# Shaping a nanobody against a DUF2513 protein

The target is a DUF2513 domain-containing protein from Cyanophyceae, or possibly one domain of it: MKRDWNLIRQILLEAESSPPGVYKESFDCPGFDEARIIEHIEIMIESNLLDGEIDKTQAGPSGFLVRKITSEGHNFLDNAKNDTIWKKVMAEAKEKGTSTSFVVLNALLTKAAQKYAGLG

The starting binder is a nanobody (VHH): QLQLVESGGGLVQAGGSMRLSCAASGTIFRYVVGWHRQAPGKQRELVAKIFARFTHYDDSVKGRFTISRDNTKNTVYLQMNSLKVEDTAVYYCAAYPLRYQQQTYWGQGTQVTVSS

Here is the predicted structure of the unmutated complex.
């Protein structure tokens, strides 16, 4: 399944807003069905953006419990929080037709953040 | 060590309803908790499971059985409706930790007998 970086960002933002020690078993992500959310949680745990558990079946992931955002997840989110920067990077990635990995996207976010902050 | 005690089984007429309970000796929120059944001469089979708010059902019971959980009581329930003679079995509660490949905990089982 193709990663949706807007969904990954929404999940991280909602997870960041959660009180410490509160485990999340649902995410409110308008425009995305539960199956797609569960699959993204699995990808994010496997990619070390989230700490949590996934219940797998032979038909795929069927449920989750998210404990926290990892250090790596926080580093990504710090770059991705700003709506203006995020929108610019998403537009740039679409325009260039870039197959976007986590590493590439984070580099684009960092570059955009530096440009945006340079005129303070 | 987690201990599981099933209750609620017995004799029920076909078409009837019954609720099974699985009381745990400790917190089960982080476990996958499942109901299995074993009819005479058959293998034990998964009927339903619950993990956090997520549920899964075997096709043979979909729409008739409902698994639920009360975290304040550390108890998982199996509501069984529209019972059939084929549902006759010993029903077992099991808890599966997902982390660290730890052992599965099983209850002792409760007999459900559906008469025609």
């Amino acid at each position: 399944m193709k990663r949706d970086w807007n969904l990954i960002r929404q999940i991280l933002l909602e997870a960041e807003s959660s009180p410490p020690g509160v485990y999340k078993e649902s995410f409110d992500c308008p425009g995305f069905d539960e199956a797609r959310i569960i699959e993204h949680i699995e990808i994010m745990i496997e990619s070390n953006l989230l700490d949590g558990e996934i219940d797998k079946t032979q038909a795929g992931p069927s449920g989750f419990l998210v404990r926290k955002i990892t250090s790596e997840g926080h580093n990504f989110l710090d770059n991705a929080k700003n709506d203006t920067i995020w929108k610019k990077v998403m537009a740039e990635a679409k325009e260039k037709g870039t197959s976007t990995s986590f590493v590439v996207l984070n580099a684009l976010l960092t570059k955009a953040a530096q440009k945006y902050a340079g005129l303070g | 060590q987690l201990q599981l005690v099933e209750s609620g089984g017995g004799l029920v007429q076909a078409g009837g309803s019954m609720r099974l309970s699985c009381a745990a000796s400790g917190t089960i929120f982080r476990y996958v908790v499942g109901w299995h059944r074993q009819a005479p001469g058959k293998q034990r089979e998964l009927v339903a499971k619950i993990f956090a708010r997520f549920t899964h059902y075997d096709d043979s019971v979909k729409g008739r059985f409902t698994i639920s959980r009360d975290n304040t009581k550390n108890t998982v329930y199996l509501q069984m409706n529209s019972l059939k003679v084929e549902d006759t079995a010993v029903y077992y509660c099991a808890a599966y930790p997902l982390r660290y490949q730890q052992q599965t905990y099983w209850g002792q089982g409760t007999q459900v007998t559906v008469s025609s």

Numbering runs sequentially along each chain, without an antibody scheme. All structures and outcomes here are computed predictions, plausible but unmeasured.

The site is largely acidic. Target strands carry D51, E53 and D55 alongside hydrophobic F64 and L65, loop residues include Y23 and E25, and E34 and I38 are helical. All three binder CDR loops make contact. Each round changes the baseline, the best binder so far.

## Round 1

The changes are F29->W and A52->G. In CDR1, F29 rests against target Y23, E25 and L65; in CDR2, A52 touches target E25.

The variant ranks worse and cannot be placed reliably on the target. Tryptophan may be too bulky, or glycine may loosen CDR2.

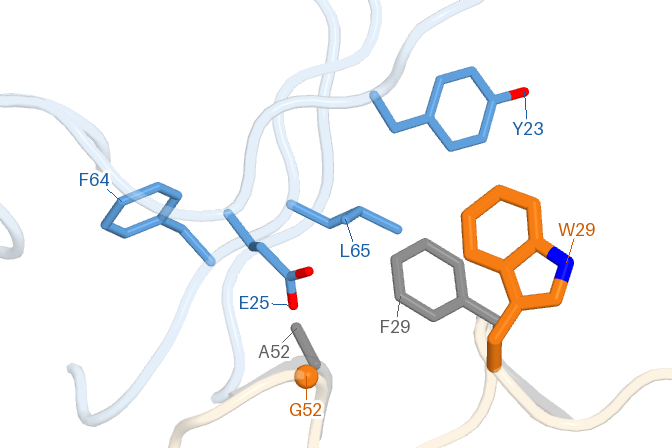
F29->W and A52->G overlaid on the baseline pose, with old side chains gray, new ones orange, and target Y23, E25, F64 and L65 blue. Here and below, any dashes link polar atoms that lie close in one sampled model; a bond that most other predictions lack is treated as absent in the text.

## Round 2

F29->D comes with R53->N. In CDR2, R53 hydrogen-bonds with target E25, touches S26 and forms a salt bridge with E34.

This pair ranks worse, leaving the binding mode uncertain. Adding a negative charge while removing a positive one probably suits the acidic site poorly.

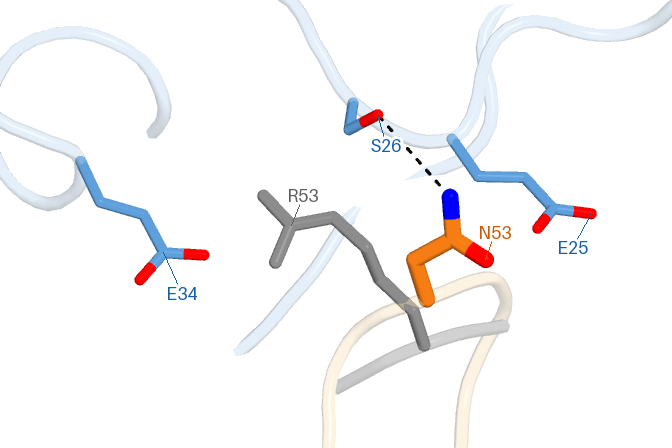
R53->N beside target E25, S26 and E34.

## Round 3

R53->Q replaces the partner of target E34, while F54->R replaces a CDR2 ring lying against target E34, I38, S62, G63 and F64.

The design ranks worse, and no dependable complex emerges. Moving the charge along one position may sacrifice both the salt bridge and nonpolar packing.

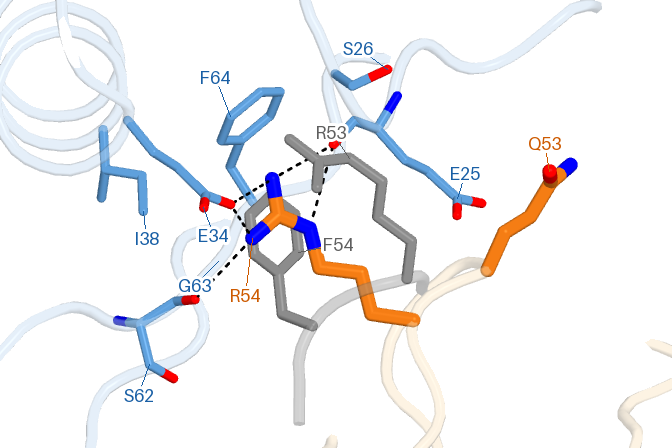
R53->Q and F54->R near target E25, E34, I38 and F64.

## Round 4

F54->E, at the ring beside target I38, joins L98->K and R99->E in CDR3. L98 touches target D55; R99 pairs with target D51 and E53, close to positively charged R67.

The result ranks worse, with its placement unresolved. Both glutamates would face acidic neighbours, so repulsion is plausible.

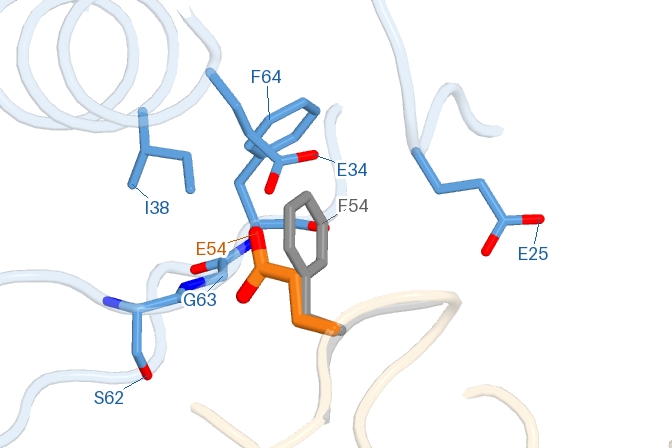
F54->E overlaid on the baseline pose near target E34, I38 and F64.

## Round 5

The changes are R30->L in CDR1 and H56->N in CDR2. R30 leans on target Y23, while H56 has no consistent partner.

This variant ranks better and becomes the baseline. L30 keeps the Y23 contact, N56 touches target T57 and hydrogen-bonds to S62, and binder L98 now reaches target E53. The small amide's hydrogen bond may help, although neither change is tested alone.

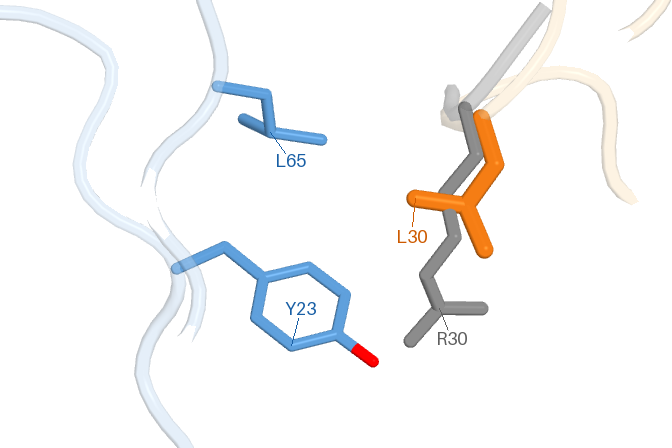
R30->L beside target Y23 and L65.

## Round 6

L30->G is combined with Y100->N and Q101->P in CDR3. Of the old residues, only L30 steadily touches the target, at Y23.

The combination ranks far worse and has no trustworthy pose. Lost packing at position 30 or an altered CDR3 shape could be responsible.

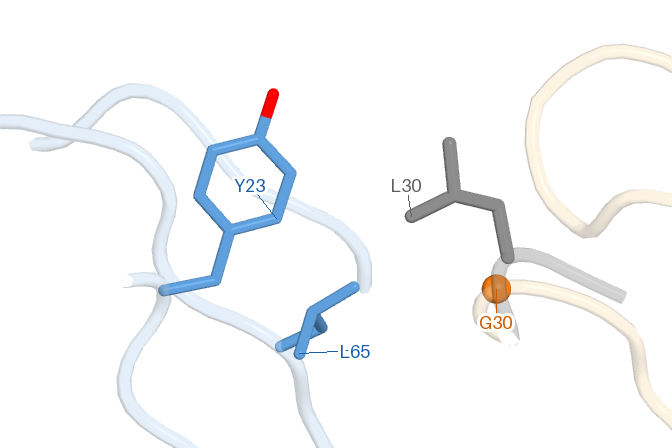
L30->G beside target Y23 and L65.

## Round 7

Next come F51->L and R99->Y. In CDR2, F51 spans target E53, D55, F64 and L65, while R99 bridges to target D51 and E53.

The ranking is far worse, and the docking becomes uncertain. Leucine may cover the strands less well than a flat ring, and tyrosine cannot form salt bridges.

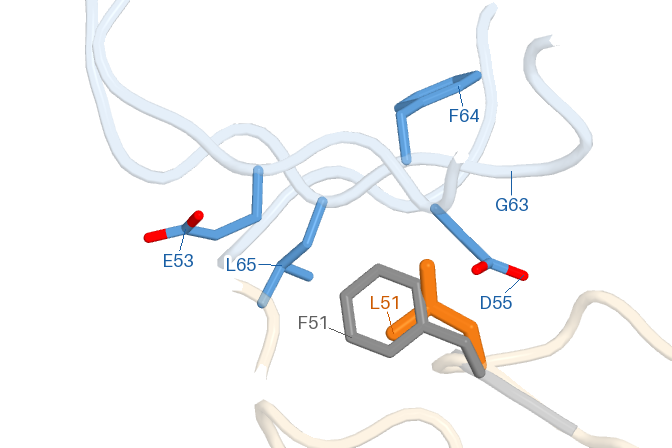
F51->L against target E53, D55, F64 and L65.

## Round 8

This round combines K49->H, F54->V and L98->K. In CDR2, K49 forms a salt bridge with target D55 and hydrogen-bonds to the K56 backbone. F54 covers the target patch around I38, and L98 meets target E53 and D55.

The variant ranks far worse, without a reliable placement. Histidine, shorter and mostly neutral, probably cannot replace lysine, and valine offers less packing surface than phenylalanine.

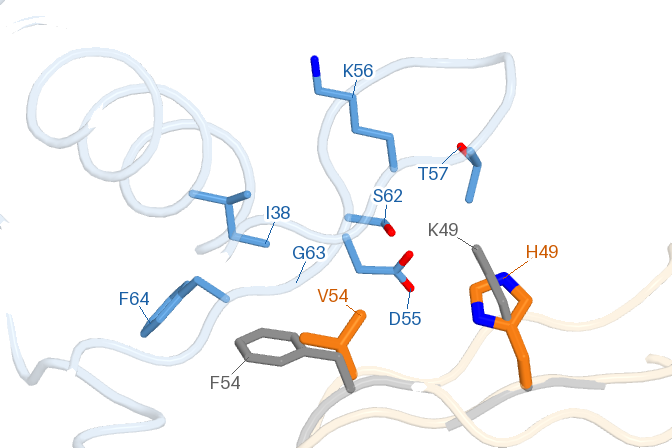
F54->V and K49->H overlaid on the baseline pose near target I38, D55, K56 and F64.

## Round 9

F54->I and N56->W replace two neighbours of target S62: the ring resting on it and the amide bonded to it.

Together they rank far worse, and the complex is poorly defined. Branched isoleucine may fit badly, and tryptophan may crowd a small polar site.

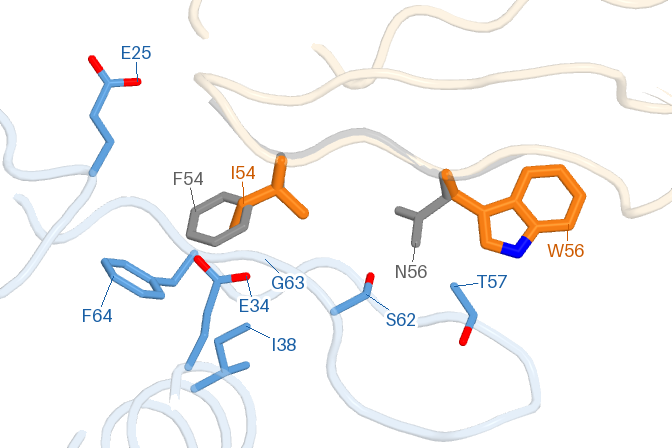
F54->I and N56->W overlaid on the baseline pose near target I38, T57, S62 and F64.

## Round 10

L30->R accompanies Q103->L and T104->V. L30 touches target Y23; the two CDR3 residues have no regular partners.

The design ranks worse. R30 packs against and hydrogen-bonds to Y23, but binder F51 loses target E53 and binder N56 loses target T57. L103 and V104 make no steady contact. The new bond may not repay the packing lost elsewhere.

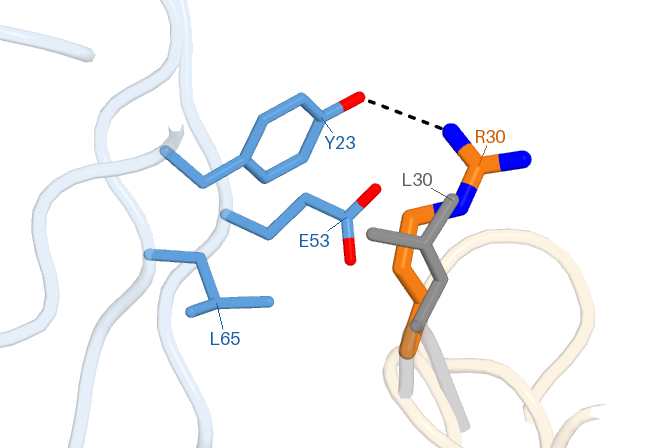
L30->R near target Y23, E53 and L65.

## Round 11

F54->P and N56->L replace the ring on target I38 and F64 and the amide beside target T57 and S62.

This pair ranks far worse, with no convincing pose. Proline removes the ring and may distort CDR2, while leucine's side chain cannot hydrogen-bond.

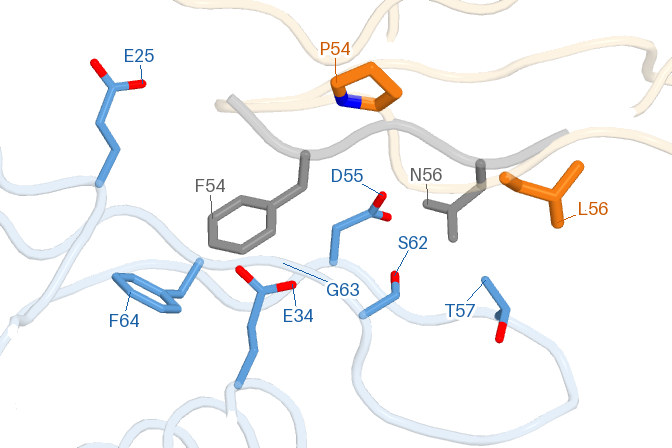
F54->P and N56->L overlaid on the baseline pose near target T57, S62 and F64.

## Round 12

The changes are T55->P in CDR2 and Q101->P in CDR3. Neither old residue consistently touches the target.

The variant ranks better, and both changes carry forward. The prolines make no steady contact either, though binder F54 now touches target E25. They may stiffen the loops in useful shapes. Q101->P also appears in round 6, so that setback probably involves the accompanying changes.

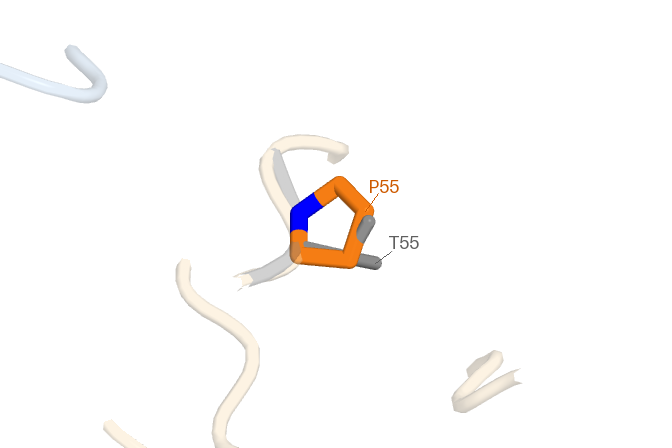
T55->P, with no target residue close enough to draw.

## Round 13

P97->L, Y100->E and T104->I all alter CDR3 residues without lasting target contacts.

This set ranks better and becomes the baseline. The new side chains also lack steady partners, but binder R99 regains a salt bridge with target D51, seen in earlier designs. An indirect effect on loop shape is possible; the contacts do not identify which change matters.

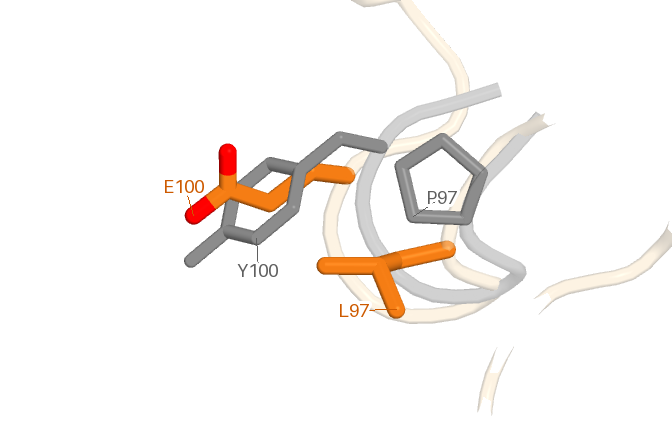
P97->L and Y100->E, with no target residue close enough to draw.

## Round 14

F29->Y, R53->N and F54->V come together. F29 rests on target Y23 and L65, R53 engages target E25, S26 and E34, and F54 covers the patch around target I38.

The outcome is a far worse ranking and an uncertain pose. Losing both charge and ring in CDR2 is a likely cause, though the added hydroxyl at position 29 may contribute.

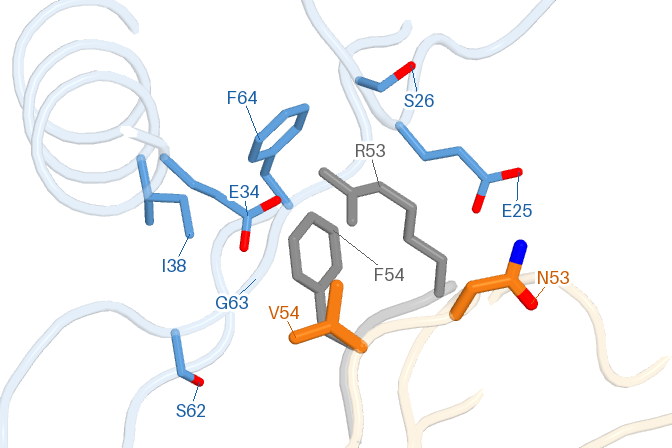
F54->V and R53->N overlaid on the baseline pose near target E25, E34, I38 and F64.

## Round 15

R53->K and F54->Y exchange the partners of target E34 and I38 for close chemical relatives.

The variant ranks worse. K53 keeps the salt bridge and its own backbone's hydrogen bond to target E25, but loses the bond to E25's backbone and the S26 contact. Y54 keeps the ring's contacts, adds target E25 and E34, and bonds to the E25 backbone itself. Arginine's branched tip may fit better, or the hydroxyl may be costly to bury.

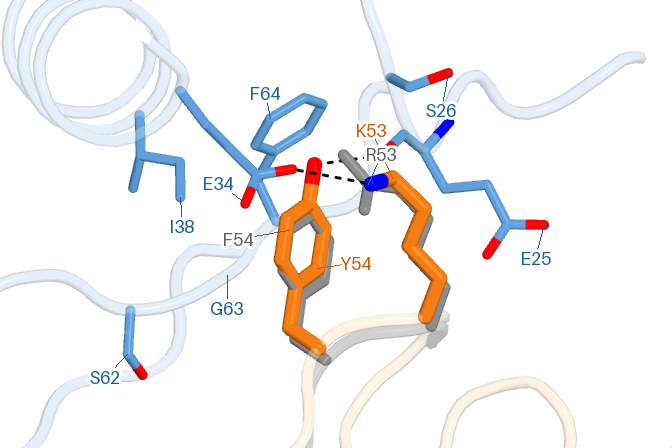
R53->K and F54->Y near target E25, S26, E34 and I38.

## Round 16

The changes are F29->W, V32->K and F54->L. F29 meets target Y23 and L65, V32 in CDR1 just grazes target D55, and F54 lies against target I38 and F64.

The design ranks far worse and finds no clear placement. Larger CDR1 residues may crowd the interface, and leucine may be a poor substitute for the ring.

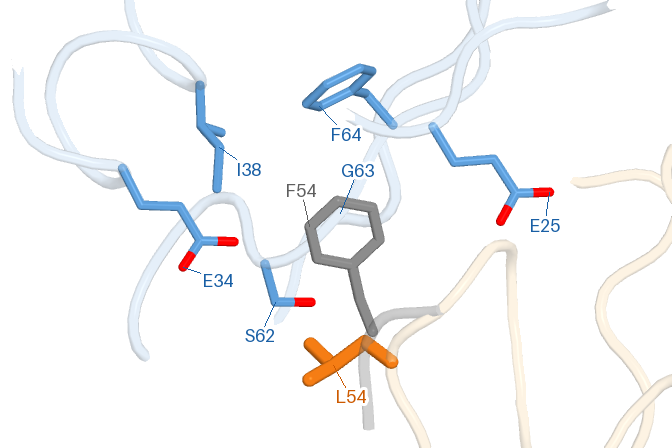
F54->L near target E34, I38 and F64.

## Round 17

L30->R is paired with Q103->L. L30 touches target Y23, and Q103 has no steady partner.

The variant ranks about the same, so the baseline stays. R30 keeps the Y23 contact and forms a salt bridge with target E53, while binder R99 loses its bridges to target D51 and E53. Gain and loss may cancel. Round 10 differs in both baseline and position 104, so its outcome cannot be pinned on T104->V.

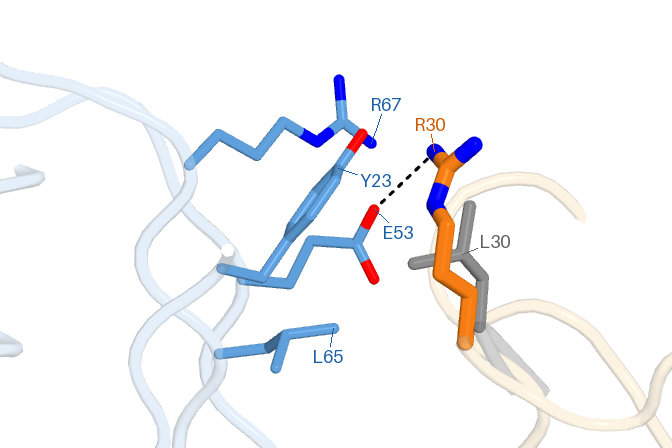
L30->R near target Y23, E53, L65 and R67.

## The final design

The best design comes from round 13: QLQLVESGGGLVQAGGSMRLSCAASGTIFLYVVGWHRQAPGKQRELVAKIFARFPNYDDSVKGRFTISRDNTKNTVYLQMNSLKVEDTAVYYCAAYLLREPQQIYWGQGTQVTVSS

It carries R30->L, T55->P, H56->N, P97->L, Y100->E, Q101->P and T104->I. It ranks far better than the start, and its interface is predicted with confidence.

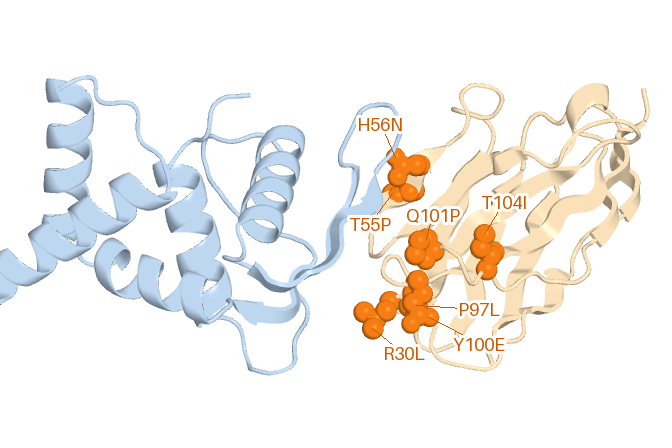
The final complex, with the target pale blue, the binder pale orange, and side chains that differ from the start as orange spheres.

## What this target wants

The predictions favor an aromatic CDR2 core flanked by positive charges. Binder F51 lies across the target strands, and F54 covers target I38 and S62 through F64. Binder K49 pairs with target D55, R53 with target E34, and R99 with target D51 and E53.

Around this core, they favor phenylalanine at binder position 29 and leucine or arginine at 30 against target Y23, a small amide at 56 beside target S62, and leucine at 98 over target E53 and D55. Positions without steady contacts offer room to improve, as with the proline pair at 55 and 101.

The predictions argue against acidic residues facing the target's carboxylates, removing the salt bridges, and replacing the contacting phenylalanines. Every variant lacking F54 ranks worse, even with tyrosine there, although each also carries other changes, so the importance of any single residue remains an inference.